Engineer: The target is a sulfurtransferase TusA family protein from Alphaproteobacteria: METLDVRGLKCPLPVLKANKALRGMAPGAELLVLATDPAAEKDFPAFAEETGHGLVSLAKEDEVLRVVLRRREG

The starting binder is this nanobody: QWQLVESGGGLVQAGGSLRLSCTASGRSDLPYVEGWYRQTAGNEREWVAFIGDDGTRFYADSVKGRFTISRDNAKNTVYLQMNSLKPEDTAVYYCARFELGDDPLGYYDYWGQGTPVTVSS

Here is the predicted structure of the unmutated complex.
């Protein structure tokens, strides 16, 4: 599973970098995103809905948001 | 080498609509987003809406369902359609462009000069 570390970055950069990473991945592959921007907790579910990528999990641990996204088909 | 020029701001009554435009000059092969922040007096800028180079759109919760961002690639112009405006939407709206560099944390940001929007009750 590929990891994308965007801790310290603020909107819109975490989702922009996640989108770029997912475009380079095979369908069904999973990406772990690490973020600290408070906005990311709302932004990643909205991003998944808008793009069609899967939101596999979203959890916060020690003030770090851990998002697992799945590259959509197509 | 980017220049961003906003237009379309002004005074409108609550419930009304405005369309902001942002025309950019320049070219880049870098991945990017373009969109708007807004700022009221004495407060930090807050992001409003962005559109990516692949057409992906992002909205702040406070504007979802009321604002629509779009891009005309032929004109290198991004639009923000603002409907159902409320007095709390009163702010200076800044066009912004963010480009990703190769550095994992690196980026370039470019800003317009701002266009004021006033929504009266």
């Amino acid at each position: 599973m590929e990891t994308l570390d965007v801790r310290g970055l603020k909107c819109p950069l975490p989702v922009l970098k996640a989108n770029k990473a997912l475009r380079g991945m095979a369908p069904g592959a999973e990406l772990l995103v690490l973020a600290t921007d408070p906005a990311a907790e709302k932004d990643f579910p909205a991003f998944a809905e808008e793009t069609g990528h899967g939101l596999v999990s979203l959890a916060k641990e020690d003030e770090v948001l851990r998002v697992v996204l799945r590259r959509r088909e197509g | 080498q980017w220049q961003l020029v906003e237009s379309g701001g002004g005074l409108v009554q609550a419930g009304g609509s405005l369309r902001l435009s942002c025309t950019a000059s320049g070219r880049s092969d870098l991945p990017y987003v373009e969109g708007w922040y807004r700022q009221t007096a004495g407060n930090e800028r807050e992001w409003v809406a962005f559109i990516g180079d692949d057409g992906t759109r992002f909205y702040a919760d406070s504007v979802k369902g009321r604002f629509t961002i779009s891009r005309d690639n032929a004109k290198n112009t991004v639009y923000l359609q603002m409907n159902s405006l409320k007095p709390e939407d009163t702010a200076v709206y800044y066009c912004a462009r963010f480009e990703l560099g190769d550095d994992p944390l690196g980026y370039y940001d470019y800003w317009g000069q701002g266009t004021p929007v006033t929504v009266s009750s």

Analyst: All structures and binding changes here are computed predictions, not laboratory measurements.

Engineer: What does the first step, P31D with Y107F, do?

Analyst: It is predicted to be neutral, so the starting design remains the template, the best design so far. In CDR1, Pro31 rests against target Lys20, whereas Asp31 forms salt bridges with Lys20 and Arg23. In CDR3, Phe107 keeps the tyrosine's contact with target Leu13 and adds Leu9. Losses elsewhere, including binder Asp54's hydrogen bond to target Asn19, may offset these gains.

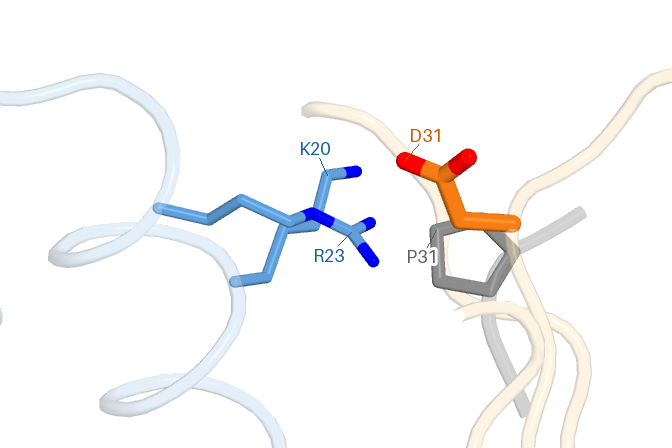
P31D beside target Lys20 and Arg23, with the old side chain gray, the new one orange and target residues blue. Here and below, any dashes link polar atoms that lie close in one sampled model; the text goes by what most predictions agree on, which may be fewer bonds.

Engineer: What about V33Y with P104Y?

Analyst: The pair ranks level with the template and is not kept. In CDR1, Val33 touches target Pro12 and Leu16, while Tyr33 lies against Leu16 and hydrogen-bonds to its backbone and to Asn19. In CDR3, Tyr104 retains the proline's backbone hydrogen bond to target Lys17, adding a hydrogen bond to Glu2 and contact with Leu4. Meanwhile, binder Asp61 loses its salt bridge to target Lys42.

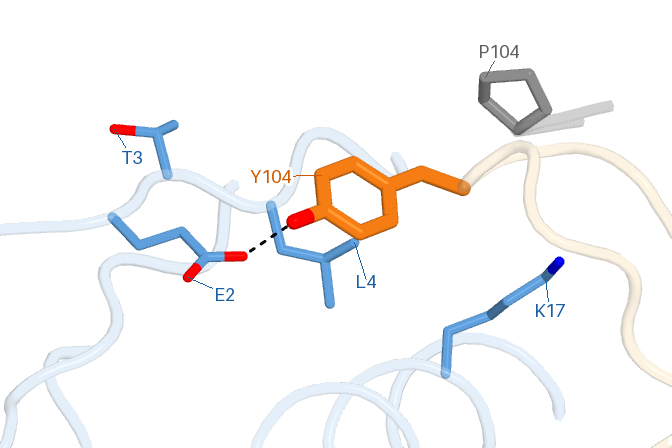
P104Y with target Glu2, Thr3, Leu4 and Lys17.

Engineer: And V33M with F50V?

Analyst: The ranking hardly moves, and the template stays. Met33 meets target Val15 and Leu16 instead of Pro12 and Leu16. In CDR2, Phe50 leans on target Pro12, but the shorter Val50 makes no consistent contact. Hydrophobic contact seems to be redistributed without a net benefit.

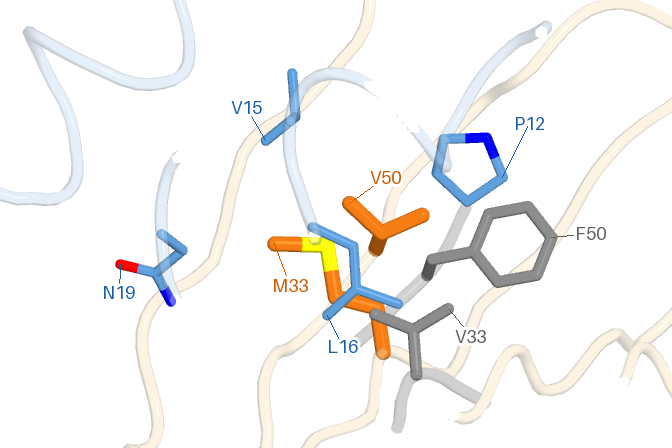
V33M and F50V with target Pro12, Val15, Leu16 and Asn19.

Engineer: How does V33Y fare alone?

Analyst: It ranks better and becomes the template. Tyrosine gives up valine's contact with target Pro12 but stays against Leu16, hydrogen-bonding to that residue's backbone and to Asn19. A ring tipped with a hydroxyl plausibly suits this helix, where nonpolar and polar groups sit together. The comparison suggests that P104Y cancels the benefit in the earlier pair.

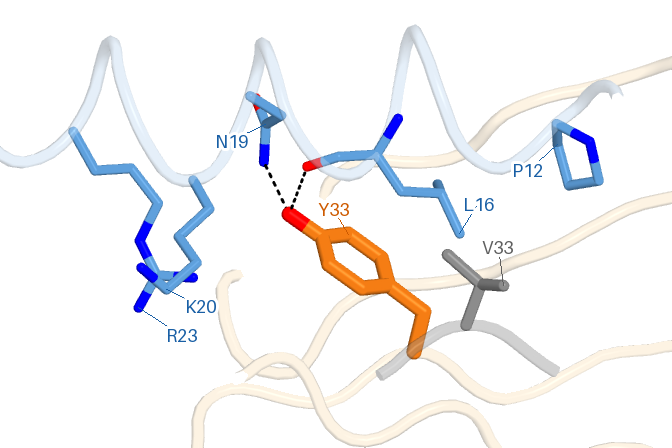
V33Y with target Pro12, Leu16, Asn19, Lys20 and Arg23.

Engineer: What happens with F58L?

Analyst: The prediction is neutral, so Phe58 stays. This CDR2 ring touches target Val15, Leu16, Asn19 and Phe47. Leucine holds only Val15 and Phe47, but that hydrophobic contact appears sufficient in this template.

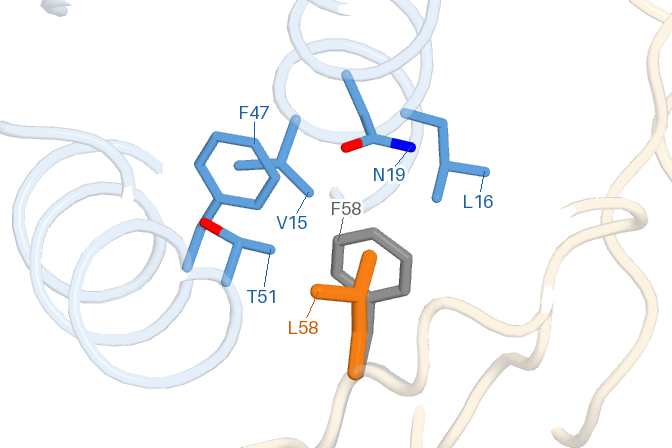
F58L with target Val15, Leu16, Asn19, Phe47 and Thr51.

Engineer: What about F98D and L100F in CDR3?

Analyst: Together they rank worse and are dropped. Phe98 sits against target Leu13, while Asp98 finds no stable partner. Leu100 lies along target Leu16, Lys17 and Lys20, whereas Phe100 offers only a backbone hydrogen bond to Lys20. Lost nonpolar contact is a likely cause, though the blame cannot be divided between the replacements.

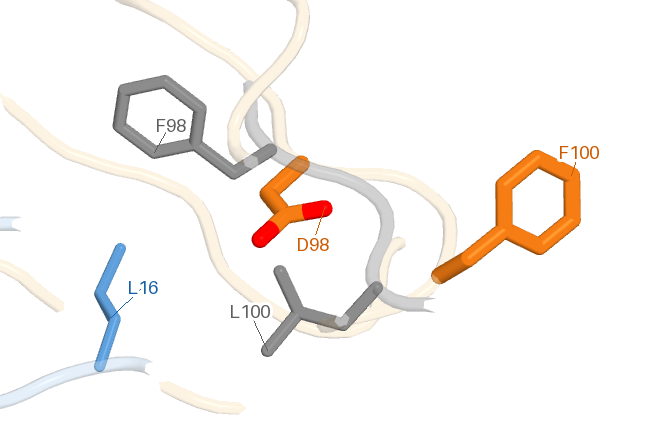
L100F and F98D near target Leu16, with the old binder laid onto the new pose.

Engineer: And G106D, farther along that loop?

Analyst: It ranks about the same and is not adopted. Glycine and aspartate both make a backbone hydrogen bond to target Lys17, an interaction that needs no particular side chain.

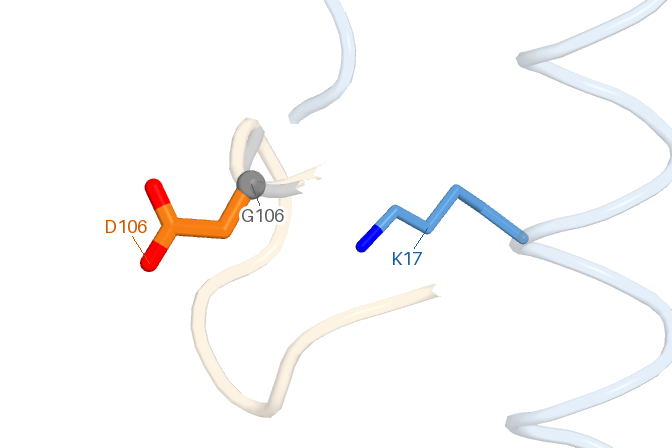
G106D beside target Lys17.

Engineer: What do P104D and L105T do?

Analyst: This step is predicted to be neutral, leaving the template unchanged. Asp104 trades the proline's backbone hydrogen bond to target Lys17 for contact with Leu4 and Asp5, including a hydrogen bond to the Asp5 backbone. Leu105 touches target Val6 and Leu9, and Thr105 keeps only Leu9. This stretch of CDR3 seems to tolerate different arrangements.

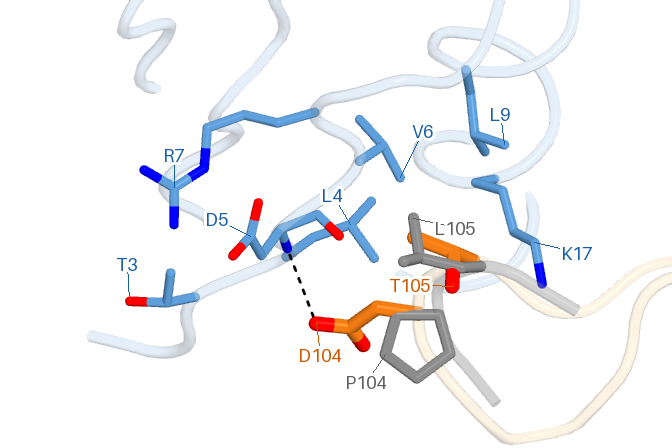
P104D and L105T with target residues including Leu4, Asp5, Val6, Leu9 and Lys17.

Engineer: How about L100D?

Analyst: It is predicted to be deleterious, so Leu100 stays. Asp100 still touches target Leu16, Lys17 and Lys20, and even forms salt bridges with both lysines. Those may not repay the cost of stripping water from a carboxylate, while leucine suits Leu16 and the lysines' hydrocarbon stems. Binder Tyr33 also loses its hydrogen bond to the target backbone.

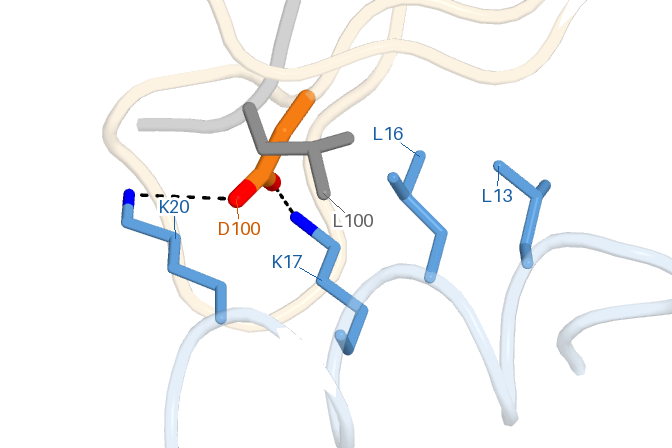
L100D with target Leu13, Leu16, Lys17 and Lys20.

Engineer: What comes of F58Y with G101T?

Analyst: There is no real change in rank, and neither is kept. Tyr58 preserves the phenylalanine's contacts with target Val15, Leu16 and Phe47, and now hydrogen-bonds to Asn19. In CDR3, the backbone hydrogen bond at position 101 moves from target Lys20 to Lys17, while binder Pro104 loses its own bond to that lysine. It looks like an even exchange.

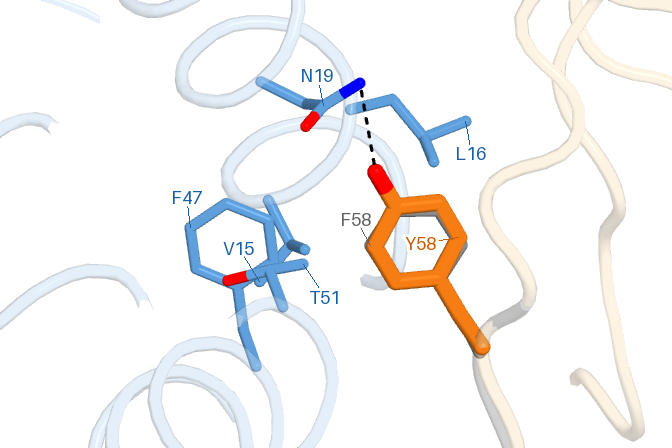
F58Y with target Val15, Leu16, Asn19, Phe47 and Thr51.

Engineer: And R57L with D102E?

Analyst: They come out neutral, and the template holds. Position 57 in CDR2 only grazes target Glu50, whether it is arginine or leucine. In CDR3, Asp102 has a salt bridge to target Lys20, which Glu102 merely brushes, suggesting that this bridge contributes little.

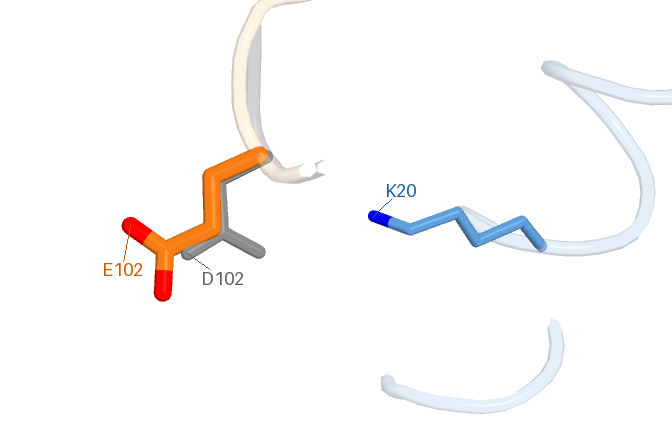
D102E beside target Lys20.

Engineer: What about F50M and T56F in CDR2?

Analyst: This step is predicted to be beneficial, and both replacements enter the template. Met50 keeps the phenylalanine's contact with target Pro12 and extends to Leu16. Thr56 scarcely reaches target Asn19 and Thr51, whereas Phe56 settles against both, as well as Val15 and Phe47. Binder Phe58 shifts from target Leu16 and Asn19 toward Asp43 and Ala46. Fuller coverage of this helical surface probably explains the gain, but neither replacement can be credited alone.

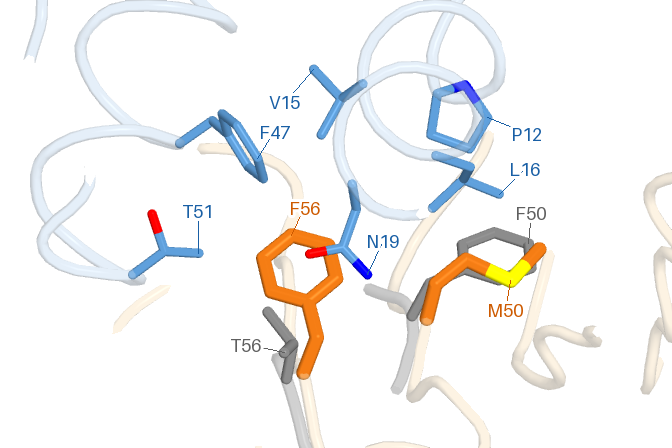
T56F and F50M with target Pro12, Val15, Leu16, Asn19, Phe47 and Thr51.

Engineer: What does F58L do on this template?

Analyst: Here it ranks worse and is rejected. Phe58 now spans target Val15, Asp43, Ala46 and Phe47, and leucine reaches only Val15. In the earlier, neutral step, leucine also holds Phe47. The new neighbors at binder positions 50 and 56 apparently make the larger ring more valuable.

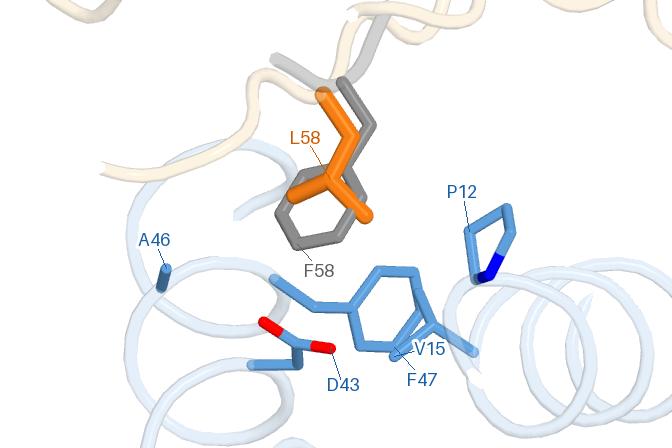
F58L with target Pro12, Val15, Asp43, Ala46 and Phe47.

Engineer: How do D54Q and L100D fare together?

Analyst: They rank far worse, so the template stands. In CDR2, Asp54 hydrogen-bonds to target Asn19 and forms a salt bridge with Arg23, while the uncharged Gln54 simply touches Arg23. Asp100 again pairs with target Lys17 and Lys20, but loses leucine's contact with Leu16. Both replacements may hurt, although the template has changed since L100D alone, so the extra drop cannot be assigned to D54Q.

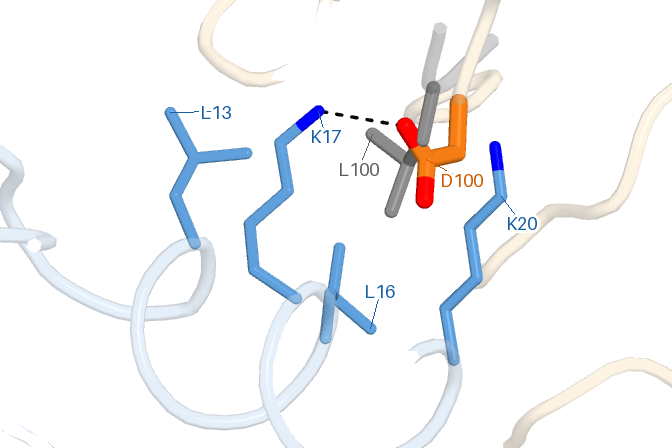
L100D amid target Leu13, Leu16, Lys17 and Lys20.

Engineer: What about the reversal Y33V?

Analyst: It is predicted to be strongly deleterious, and Tyr33 stays. Valine touches target Pro12 and Leu16 but cannot supply the tyrosine's hydrogen bonds, here to Asn19 and the backbones of Leu16 and Lys20. Binder Met50 also loses touch with target Leu16. This supports the idea that the tyrosine anchors the binder on that helix.

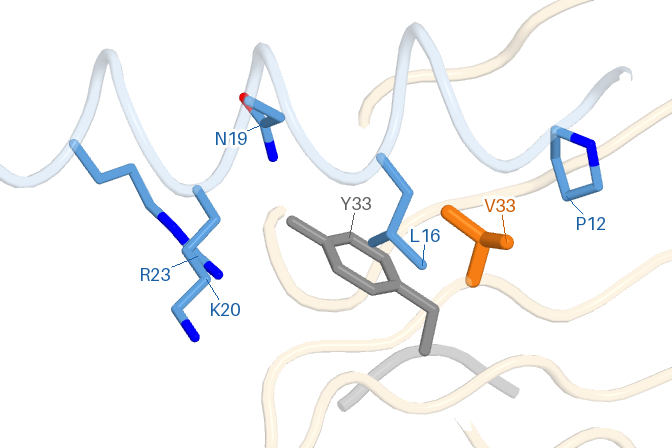
Y33V with target Pro12, Leu16, Asn19, Lys20 and Arg23.

Engineer: And P31A with G106E?

Analyst: The pair ranks better and is carried forward. Ala31 touches target Lys20 as proline does, and Glu106 keeps the glycine's backbone hydrogen bond to target Lys17, so their own contacts do not explain the gain. Nearby, binder Gly101 adds a backbone hydrogen bond to target Lys17, and binder Pro104 meets target Leu4, which may reflect a small adjustment of CDR3.

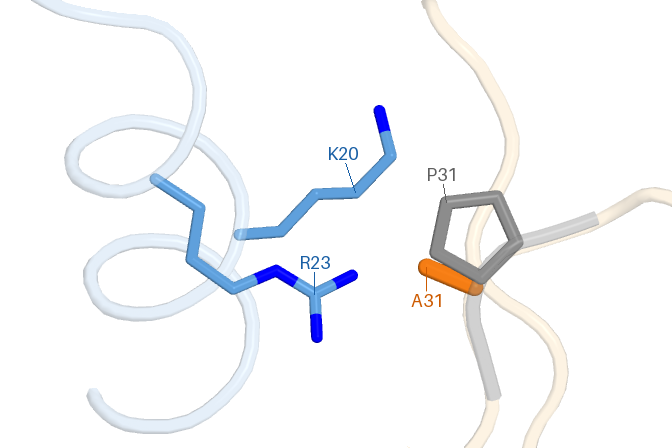
P31A beside target Lys20 and Arg23.

Engineer: What happens with Y33T and P104I?

Analyst: The design ranks far worse, and neither replacement is kept. Thr33 still touches target Leu16 but lacks the hydrogen bonds to its backbone and to Asn19, presumably because its hydroxyl cannot reach. Ile104 reproduces the proline's contacts with target Leu4 and Lys17. Position 33 is the likelier cause, given Y33V, but this step does not isolate it.

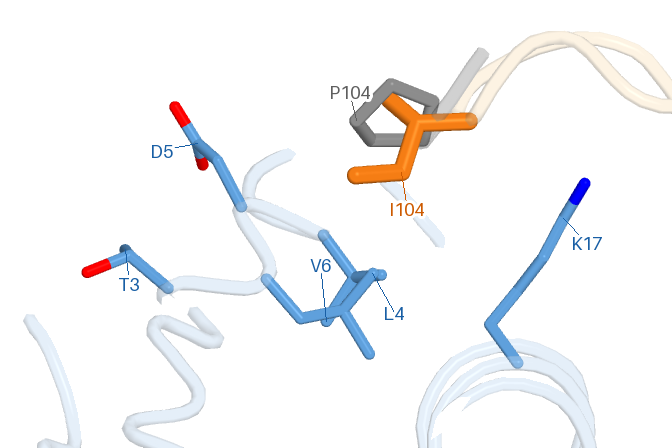
P104I with target Thr3, Leu4, Asp5, Val6 and Lys17.

Engineer: Which design ranks best overall?

Analyst: The one carrying P31A, V33Y, F50M, T56F and G106E. It ranks far better than the start, and its interface is predicted with confidence: QWQLVESGGGLVQAGGSLRLSCTASGRSDLAYYEGWYRQTAGNEREWVAMIGDDGFRFYADSVKGRFTISRDNAKNTVYLQMNSLKPEDTAVYYCARFELGDDPLEYYDYWGQGTPVTVSS

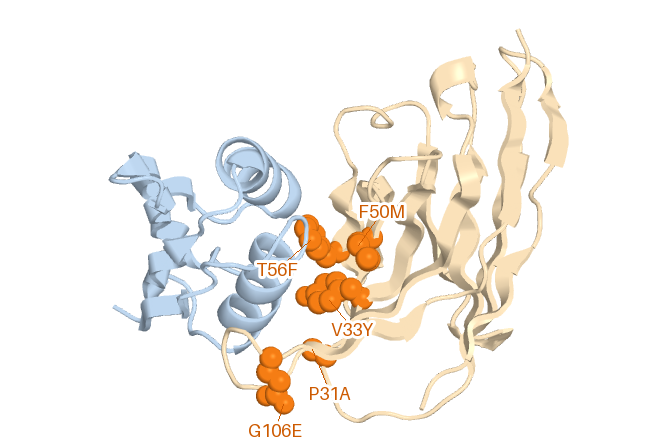
The whole final complex, with the target pale blue, the binder pale orange and side chains that differ from the start as orange spheres.

Engineer: So what does this target want from a binder?

Analyst: The predictions favor nonpolar coverage of its helices, secured by well-placed hydrogen bonds. The clearest preference is tyrosine at binder position 33, reaching target Asn19 and the Leu16 backbone. Leucine is favored at 100, along target Leu16, Lys17 and Lys20. In CDR2, Met50 and Phe56 are favored as a pair, and with them Phe58, so that aromatic rings cover target Val15 and Phe47. Binder Phe98 against target Leu13, and binder Asp54 against target Asn19 and Arg23, look worth keeping, though that evidence comes from paired replacements. The same caution applies to the binder's Ala31 and Glu106.

The predictions disfavor short side chains at binder position 33, leucine at 58 once Met50 and Phe56 are present, and aspartate at 100 despite the neighboring target lysines. New salt bridges alone are no sign of a better design, especially where they replace a hydrophobic side chain that already fits.